A proline set among helices rich in isoleucine marked this site on 2-amino-thiazoline-4-carboxylic acid hydrolase, a nonpolar surface bordered by charged side chains. The structures and binding effects described here were all computed, not measured, and may be mistaken.

The target had the sequence MSDNNELGILARRKIEAEIIKPIYEILVREIGKARAQAVIGEAIEQAAIDAGKEFARKEPNGTDVKSFIALQYLWEKDNALDVKVIDADDKQYNYNVTRCRYAEMYHEMGLGEIGHLLSCARDEKFIVGYAPDVELTRTTTIMQGGACCDFRYRTKKEDV

The starting minibinder, of 64 residues, had the sequence SDEWFDEVWEEFREFAKEFFSDKPNIDEEYYYDINKLFSVIIRRFKRIIKENDDDEDMEEDEEE

Here is the predicted structure of the unmutated complex.
């Protein structure tokens, strides 16, 4: 019986944001906005690396692009993302996000200015912890005003 | 000082305890992950405050 994943990632980010908001406001009061954002951002990136390592420990046969693809439903749960998959195989996972409920949620909470720190920054670090031989390239996000998020995951290899 | 910082952080912890008292569906594993996140925030904030205090004290003690 497993149902400890009934909270999707969107719900988890909301809970975290509800607590982080008053903490951020106190940090802005005490050390200013720029330093407050640096503190939050560094903490989120560390948490994302640690979460990646935790998920990796649960993989019985190690991690790669295929095992990572199998996890993405957690981020999409509760219709959190509209996703258009371009390529998905054992070496790459390329998709575009065309609607991001995380961005809508942060805006509704008054956290639009740090939404990128609370969610998008995690993507780049989660994969570092989860599958260090997989890299993410992303050049735009809806959170920061782009038309989509262009996720490009691939297994690292030496290029010529 | 240390006492002021301890009071601010106790404010955070009291808020978090009350906040989670209304969330019966959060399991202990996820609650633990949230506490790890807050611990990192605390450590970074404390470092910034300490650096500012030390820098101001050192400037006053410098005799050249």

Each candidate was made from, and compared with, the best design up to that point, called the template. The starting design served first, although it could not be placed reliably on the target.

When introduced together into the binder's second helix, Tyr30Trp and Leu37Val were predicted to impair binding. One enlarged an aromatic ring and the other shortened an aliphatic side chain. Neither candidate nor template had a dependable pose, so no contact could explain the loss.

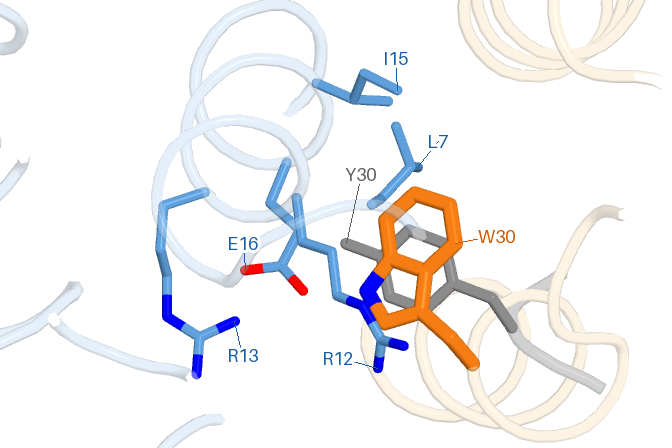
Binder change Tyr30Trp with target Leu7, Arg12 and Ile15, the old side chain in gray, the new in orange and target residues in blue. The close-ups each come from a single predicted structure, whose polar contacts are dashed; the text counts only contacts that most of the models share.

The prediction for Phe12Leu, in the first helix, was essentially no change. The position stayed hydrophobic while losing its ring, and the binder's placement remained uncertain. The template was kept.

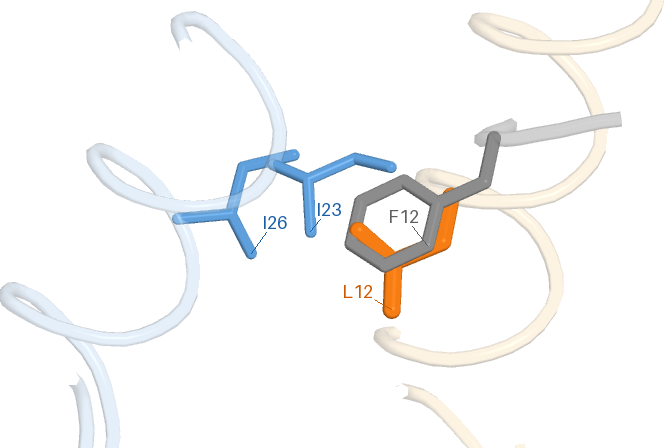
Binder change Phe12Leu with target Ile23 and Ile26.

Leu37Glu produced weaker predicted binding. A carboxylate is costly to bury where a leucine might otherwise fit, but without a settled pose this remained only a possible explanation.

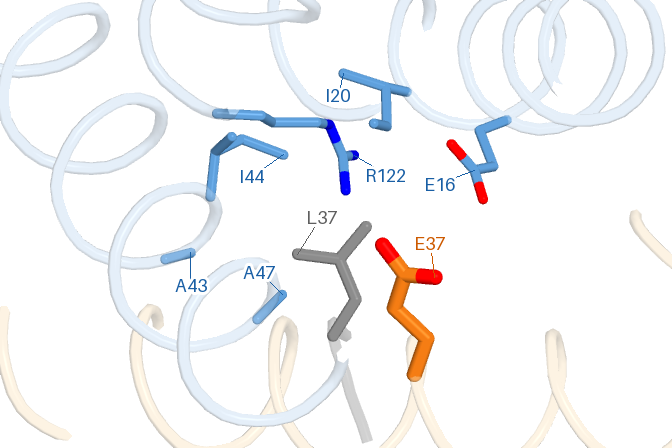
Binder change Leu37Glu with target Glu16, Ile20, Ile44 and Arg122.

The Val40Leu candidate was modelled to engage the target about as strongly as the template did. One extra carbon on the second helix was not enough to define a binding mode, and the change was set aside.

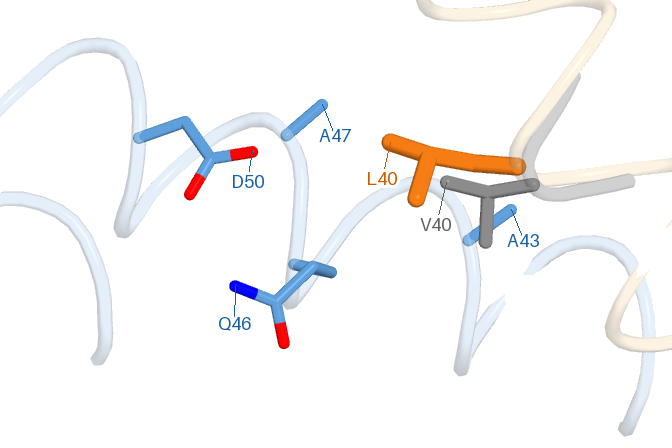
Binder change Val40Leu with target Ala43, Gln46 and Ala47.

Phe12Ala with Tyr30Glu was likely detrimental to binding. Each helix gave up an aromatic side chain, one for a methyl group and the other for an acid. The loss of nonpolar surface may have mattered, though there were no reliable contacts to consult.

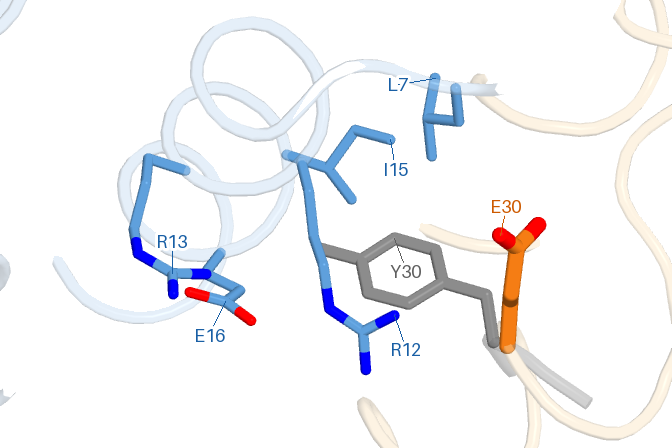
Binder change Tyr30Glu with target Leu7, Arg12, Ile15 and Glu16.

Phe45His and Ile48Trp together reduced predicted binding. They put a smaller, more polar ring and a bulky indole about a turn apart on the second helix. The complex remained ill defined, and their effects could not be separated.

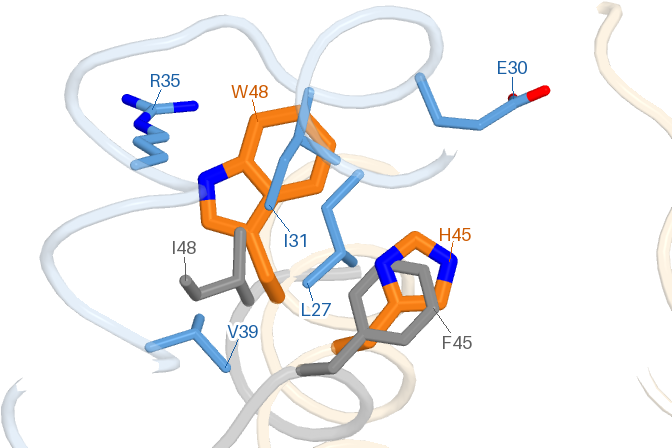
Binder changes Phe45His and Ile48Trp with target Leu27, Ile31, Arg35 and Val39.

For Glu11Asp, Leu37Phe and Ile49Val, the computed outcome was a loss. Each preserved the charge or hydrophobic character of its position while altering size and shape. No trustworthy pose emerged to show which mattered, and the starting design remained the template.

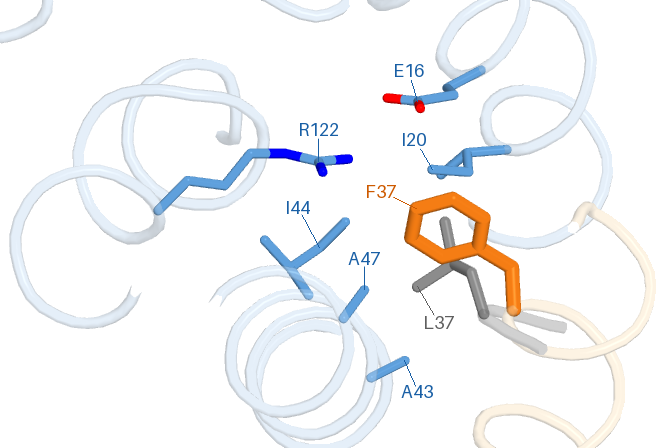
Binder change Leu37Phe with target Glu16, Ile20, Ile44 and Ala47.

Tyr30Ile, Val40Leu and Asn52Met produced far tighter predicted binding. A defined complex now appeared, with the new side chains spaced along the second helix. Binder Ile30 lay against target Leu7 and Ile15, binder Leu40 covered target Ala43, Gln46 and Ala47, and binder Met52 reached target Ile31 and Arg35.

The small target alanines plausibly left room for a leucine, while the flexible methionine suited an isoleucine and the hydrocarbon stem of an arginine. Val40Leu had done little alone, so the gain presumably required at least one of its companions. All three were carried forward in the new template.

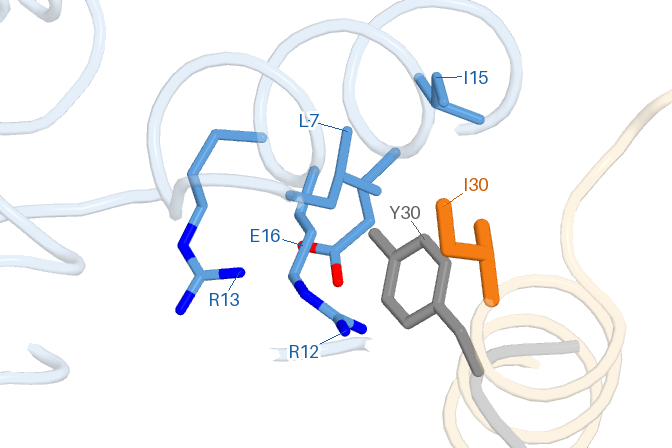
Binder change Tyr30Ile with target Leu7, Arg12 and Ile15.

The Leu37Met candidate was predicted to engage the target far less strongly than the template did. Binder Leu37 had nestled among target Ile20, Ala43 and Ile44, and with methionine the whole pose became uncertain. Hydrophobicity alone was evidently insufficient. A need for leucine's particular branched shape would also fit the earlier losses with glutamate and, alongside other changes, valine and phenylalanine.

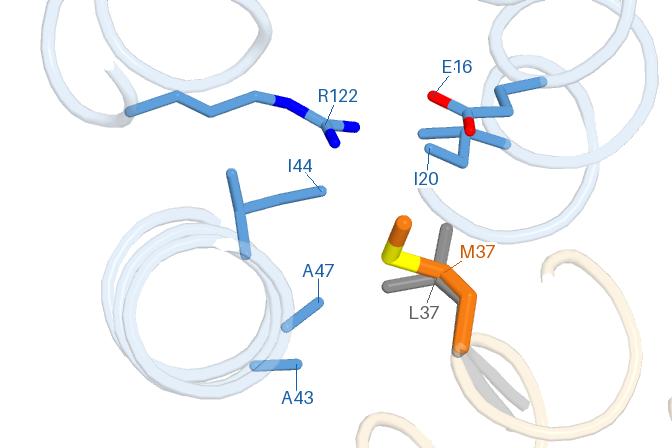
Binder change Leu37Met with target Ile20, Ala43 and Ile44.

Phe19Lys with Phe45Leu was likely very detrimental to binding. Binder Phe19 had rested on target Ile15, Glu18 and Ile19, and binder Phe45 on target Leu27 and Ile31. Without these rings, no reliable placement survived. Their broad faces probably covered the aliphatic surface better than a charged or smaller side chain could, although neither change was tested alone.

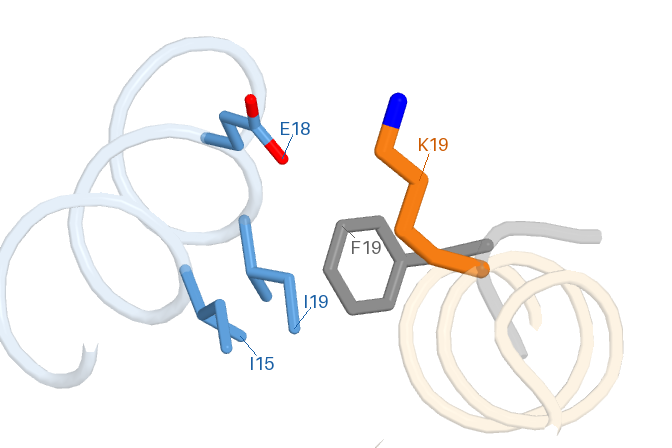
Binder change Phe19Lys with target Ile15, Glu18 and Ile19.

Introduced together, Glu11Tyr, Ile34Gly and Leu37Met severely impaired predicted binding. In the template, binder Glu11 had touched target Ile26 and formed a salt bridge with target Arg29, while binder Ile34 had met target Ile19. The candidate surrendered that charge, put a helix-weakening glycine in place of the isoleucine, and lost its defined pose. Leu37Met had been highly damaging by itself, so the cost of the other two was unknown.

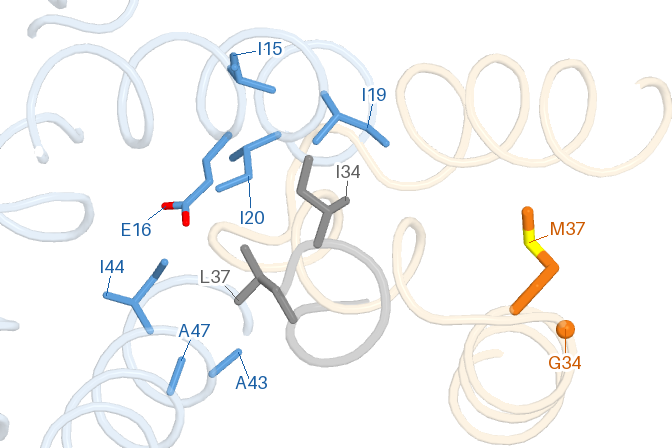
Binder changes Leu37Met and Ile34Gly, laid onto the earlier design's pose, with target Ile15, Ile19, Ile20 and Ile44.

The prediction for Phe19Arg with Leu40Val was a large loss. The binder could no longer be placed with confidence. Position 19 had again exchanged a ring for a positive charge beside target Ile15 and Ile19, with nearby target Glu18 apparently offering no rescue. The shorter valine may also have fallen short of target Ala43, Gln46 and Ala47.

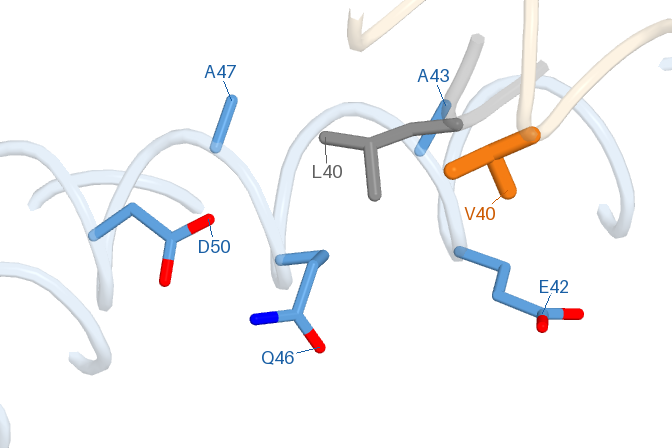
Binder change Leu40Val with target Ala43, Gln46 and Ala47.

Trp4His, Phe12Ile and Ile41Trp produced weaker predicted binding. Binder His4 kept the hydrogen bond to target Glu30 but lost the tryptophan's contact with target Ile31. Binder Ile12 retained target Ile23 and Ile26 but not Leu27. Binder Ile41 had lain on target Ile40 and Ala43, whereas Trp41 met target Glu16, Ile20 and Ile44 in a shifted pose.

Binder Leu37 lost its hold on target Ile20, Ala43 and Ile44, suggesting that the indole had crowded it out. New contacts, including a salt bridge from binder Arg44 to target Asp50, did not compensate.

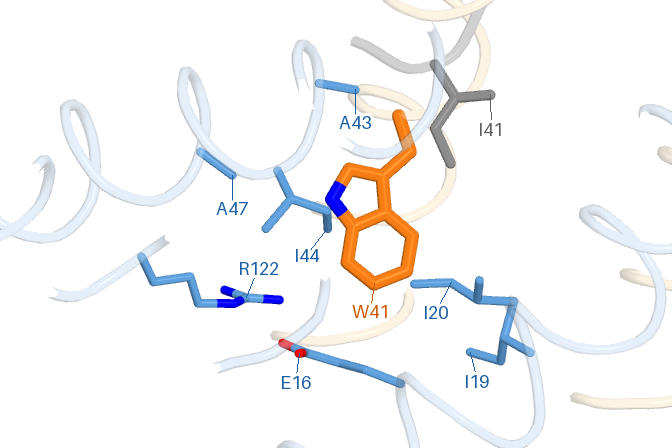
Binder change Ile41Trp with target Glu16, Ile20 and Ile44.

The Arg44Ala candidate was modelled to engage the target more strongly than the template did. Binder Arg44 had lain against target Val39 and Glu42, forming a salt bridge with the latter, and alanine touched both without the bridge. Elsewhere, binder Leu37 gained target Glu16, while binder Phe38 and Ile41 lost target Ile19 and Ile40, respectively.

These contacts did not readily explain the gain. An exposed salt bridge often contributes little, and a small, helix-favoring residue may have seated more easily. The candidate became the template.

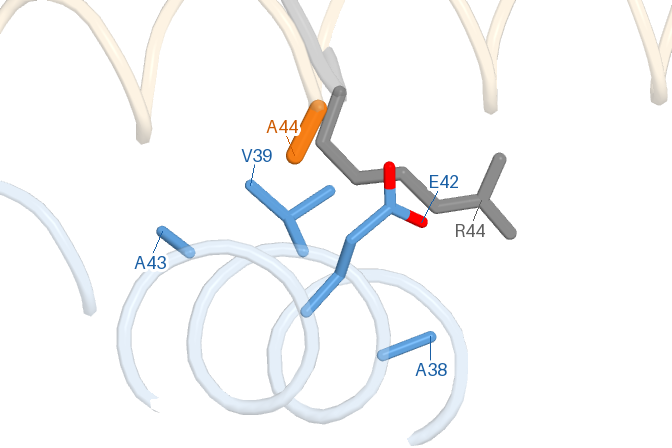
Binder change Arg44Ala with target Val39 and Glu42.

Phe15Glu with Ile48Glu was likely beneficial for binding. Binder Phe15 had covered target Ile19 and Pro22, and the glutamate retained only the proline. Binder Glu48 gave up the isoleucine's contact with target Ala38, stayed against Val39 and Arg35, and formed a salt bridge with that arginine.

A glutamate can lay its methylenes on nonpolar surface while presenting its charge to a neighbor, which may have suited this edge of the site. The pair was carried forward, even though binder Glu11 now approached the like charge of target Glu30 and binder Leu37 slipped off target Glu16.

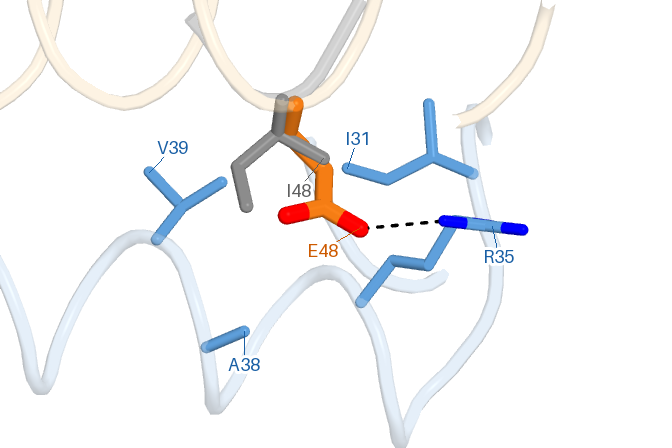
Binder change Ile48Glu with target Arg35, Ala38 and Val39.

In combination, Asp27Leu, Glu29Asp and Leu40Tyr had no appreciable effect on predicted binding. In the binder's loop, Asp27 had only grazed target Arg12, whereas the leucine reached target Leu7. Binder Asp29 preserved the salt bridge to target Arg12. Binder Tyr40 kept the leucine's partners and added a hydrogen bond to target Asp50. Position 40 thus appeared to have room for a ring, but the added contacts brought no net advantage and the template stood.

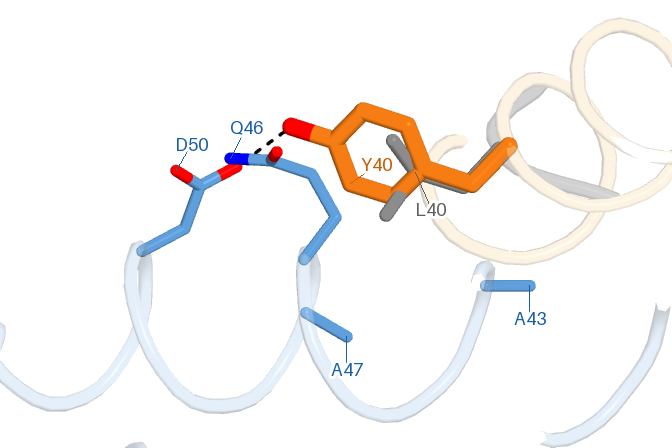
Binder change Leu40Tyr with target Ala43, Gln46, Ala47 and Asp50.

For Phe12Leu, Ala16Leu and Asp27Ser, the computed outcome was a gain. Binder Leu12 held target Ile23 and Ile26 while releasing Leu27. Binder Leu16 settled against target Ile19, which alanine had scarcely reached, and binder Ser27 traded a faint contact with target Arg12 for no lasting contact at all. Binder Leu37 regained target Glu16, and binder Asp33 no longer lay close to the like-charged target Glu54.

Fuller coverage of target Ile19 was a plausible contributor, but the changes were not separated on this template. All three were adopted.

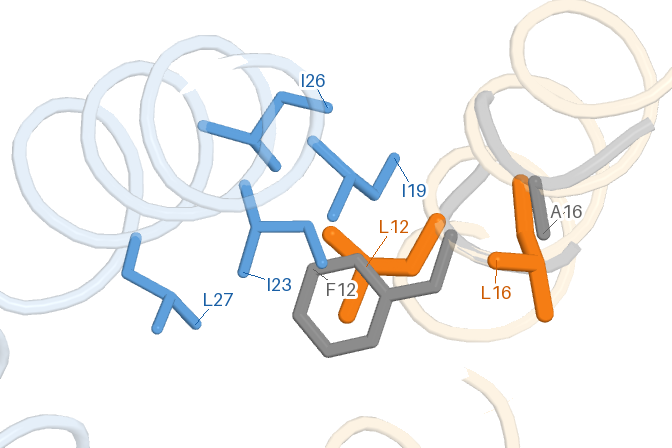
Binder changes Phe12Leu and Ala16Leu with target Ile19, Ile23, Ile26 and Leu27.

Ile34Ala, Lys36Asn and Leu40Pro produced far weaker predicted binding. Binder Ile34 had covered target Ile15, Glu16 and Ile19, binder Lys36 had paired with target Asp50, and binder Leu40 had spanned target Ala43, Gln46 and Ala47. The candidate had no dependable pose. Lost bulk, lost charge and a helix-breaking proline could each have contributed.

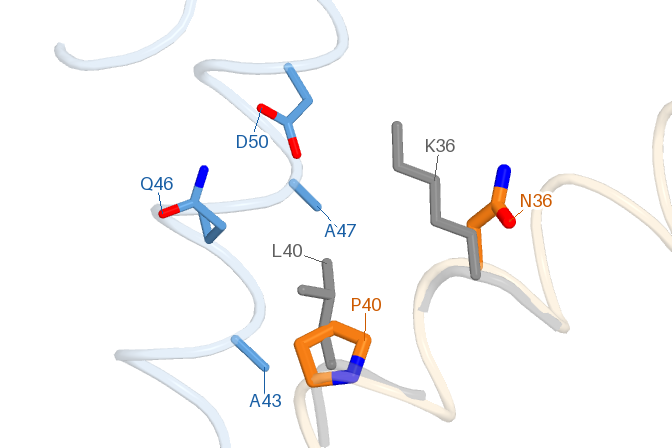
Binder changes Leu40Pro and Lys36Asn with target Ala43, Gln46, Ala47 and Asp50.

The candidate bearing Val8Glu and Leu16Phe was predicted to engage the target far less strongly than the template did. Binder Val8 had rested against target Glu30, whereas Glu8 formed a salt bridge with target Arg29. Binder Glu11 lost both that arginine and target Ile26, and binder Trp4 lost target Ile31. Binder Phe16 still touched target Ile19, as leucine had. The new acid may have displaced an existing partner and unsettled the first helix, though the larger ring could have shared responsibility.

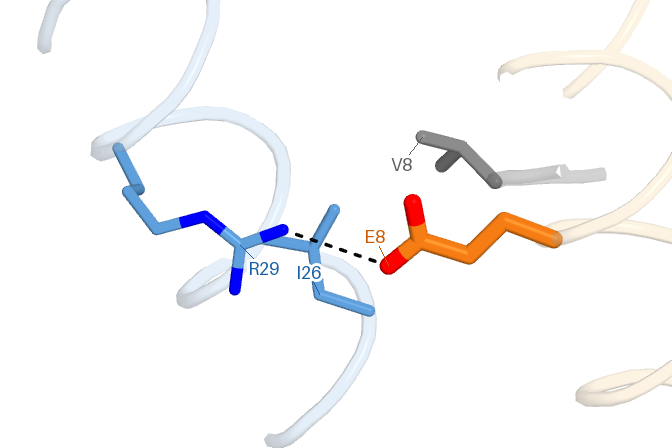
Binder change Val8Glu with target Ile26 and Arg29, the old binder laid onto the new pose.

The best design was therefore the template completed by Phe12Leu, Ala16Leu and Asp27Ser, which also carried Phe15Glu, Tyr30Ile, Val40Leu, Arg44Ala, Ile48Glu and Asn52Met. It had a confidently modelled interface and was predicted to bind far better than the starting design.

Its sequence was SDEWFDEVWEELREELKEFFSDKPNISEEIYYDINKLFSLIIRAFKREIKEMDDDEDMEEDEEE

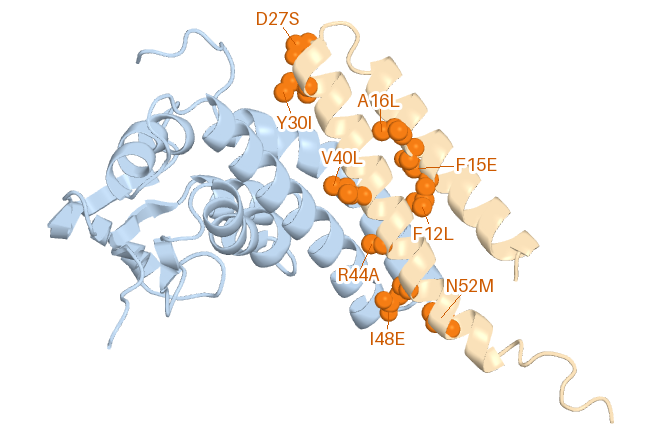
The whole final complex, with the target in pale blue, the binder in pale orange and the side chains that differ from the start as orange spheres.

Taken together, the predictions favored two helices presenting well-fitted hydrophobic side chains to the target's isoleucines. On the binder's second helix, the clearest requirement was leucine at position 37, against target Ile20. It was supported by isoleucines at 30, 34 and 41, leucine or perhaps tyrosine at 40, a small residue at 44, phenylalanine at 45 and methionine at 52. On the first helix, the favored set was Trp4 against target Glu30 and Ile31, Val8 beside it, leucines at 12 and 16 over target Ile23, Ile26 and Ile19, and Phe19 over target Ile15 and Ile19. Most of these preferences rested on grouped changes.

Complementary charges lay around the rim, where binder Glu11 met target Arg29, binder Glu29 and Asp33 met target Arg12, and binder Glu48 met target Arg35. Binder Lys23, Lys36 and Arg47 paired with target Glu18, Asp50 and Glu42, respectively.

The predictions disfavored every replacement tried for binder Leu37, along with combinations that put a positive charge at 19, shrank 34, enlarged 41, placed proline at 40 or added an acid at 8. An extra salt bridge or hydrogen bond did not ensure better predicted binding, and the favored designs were those whose polar contacts left the hydrophobic fit largely intact.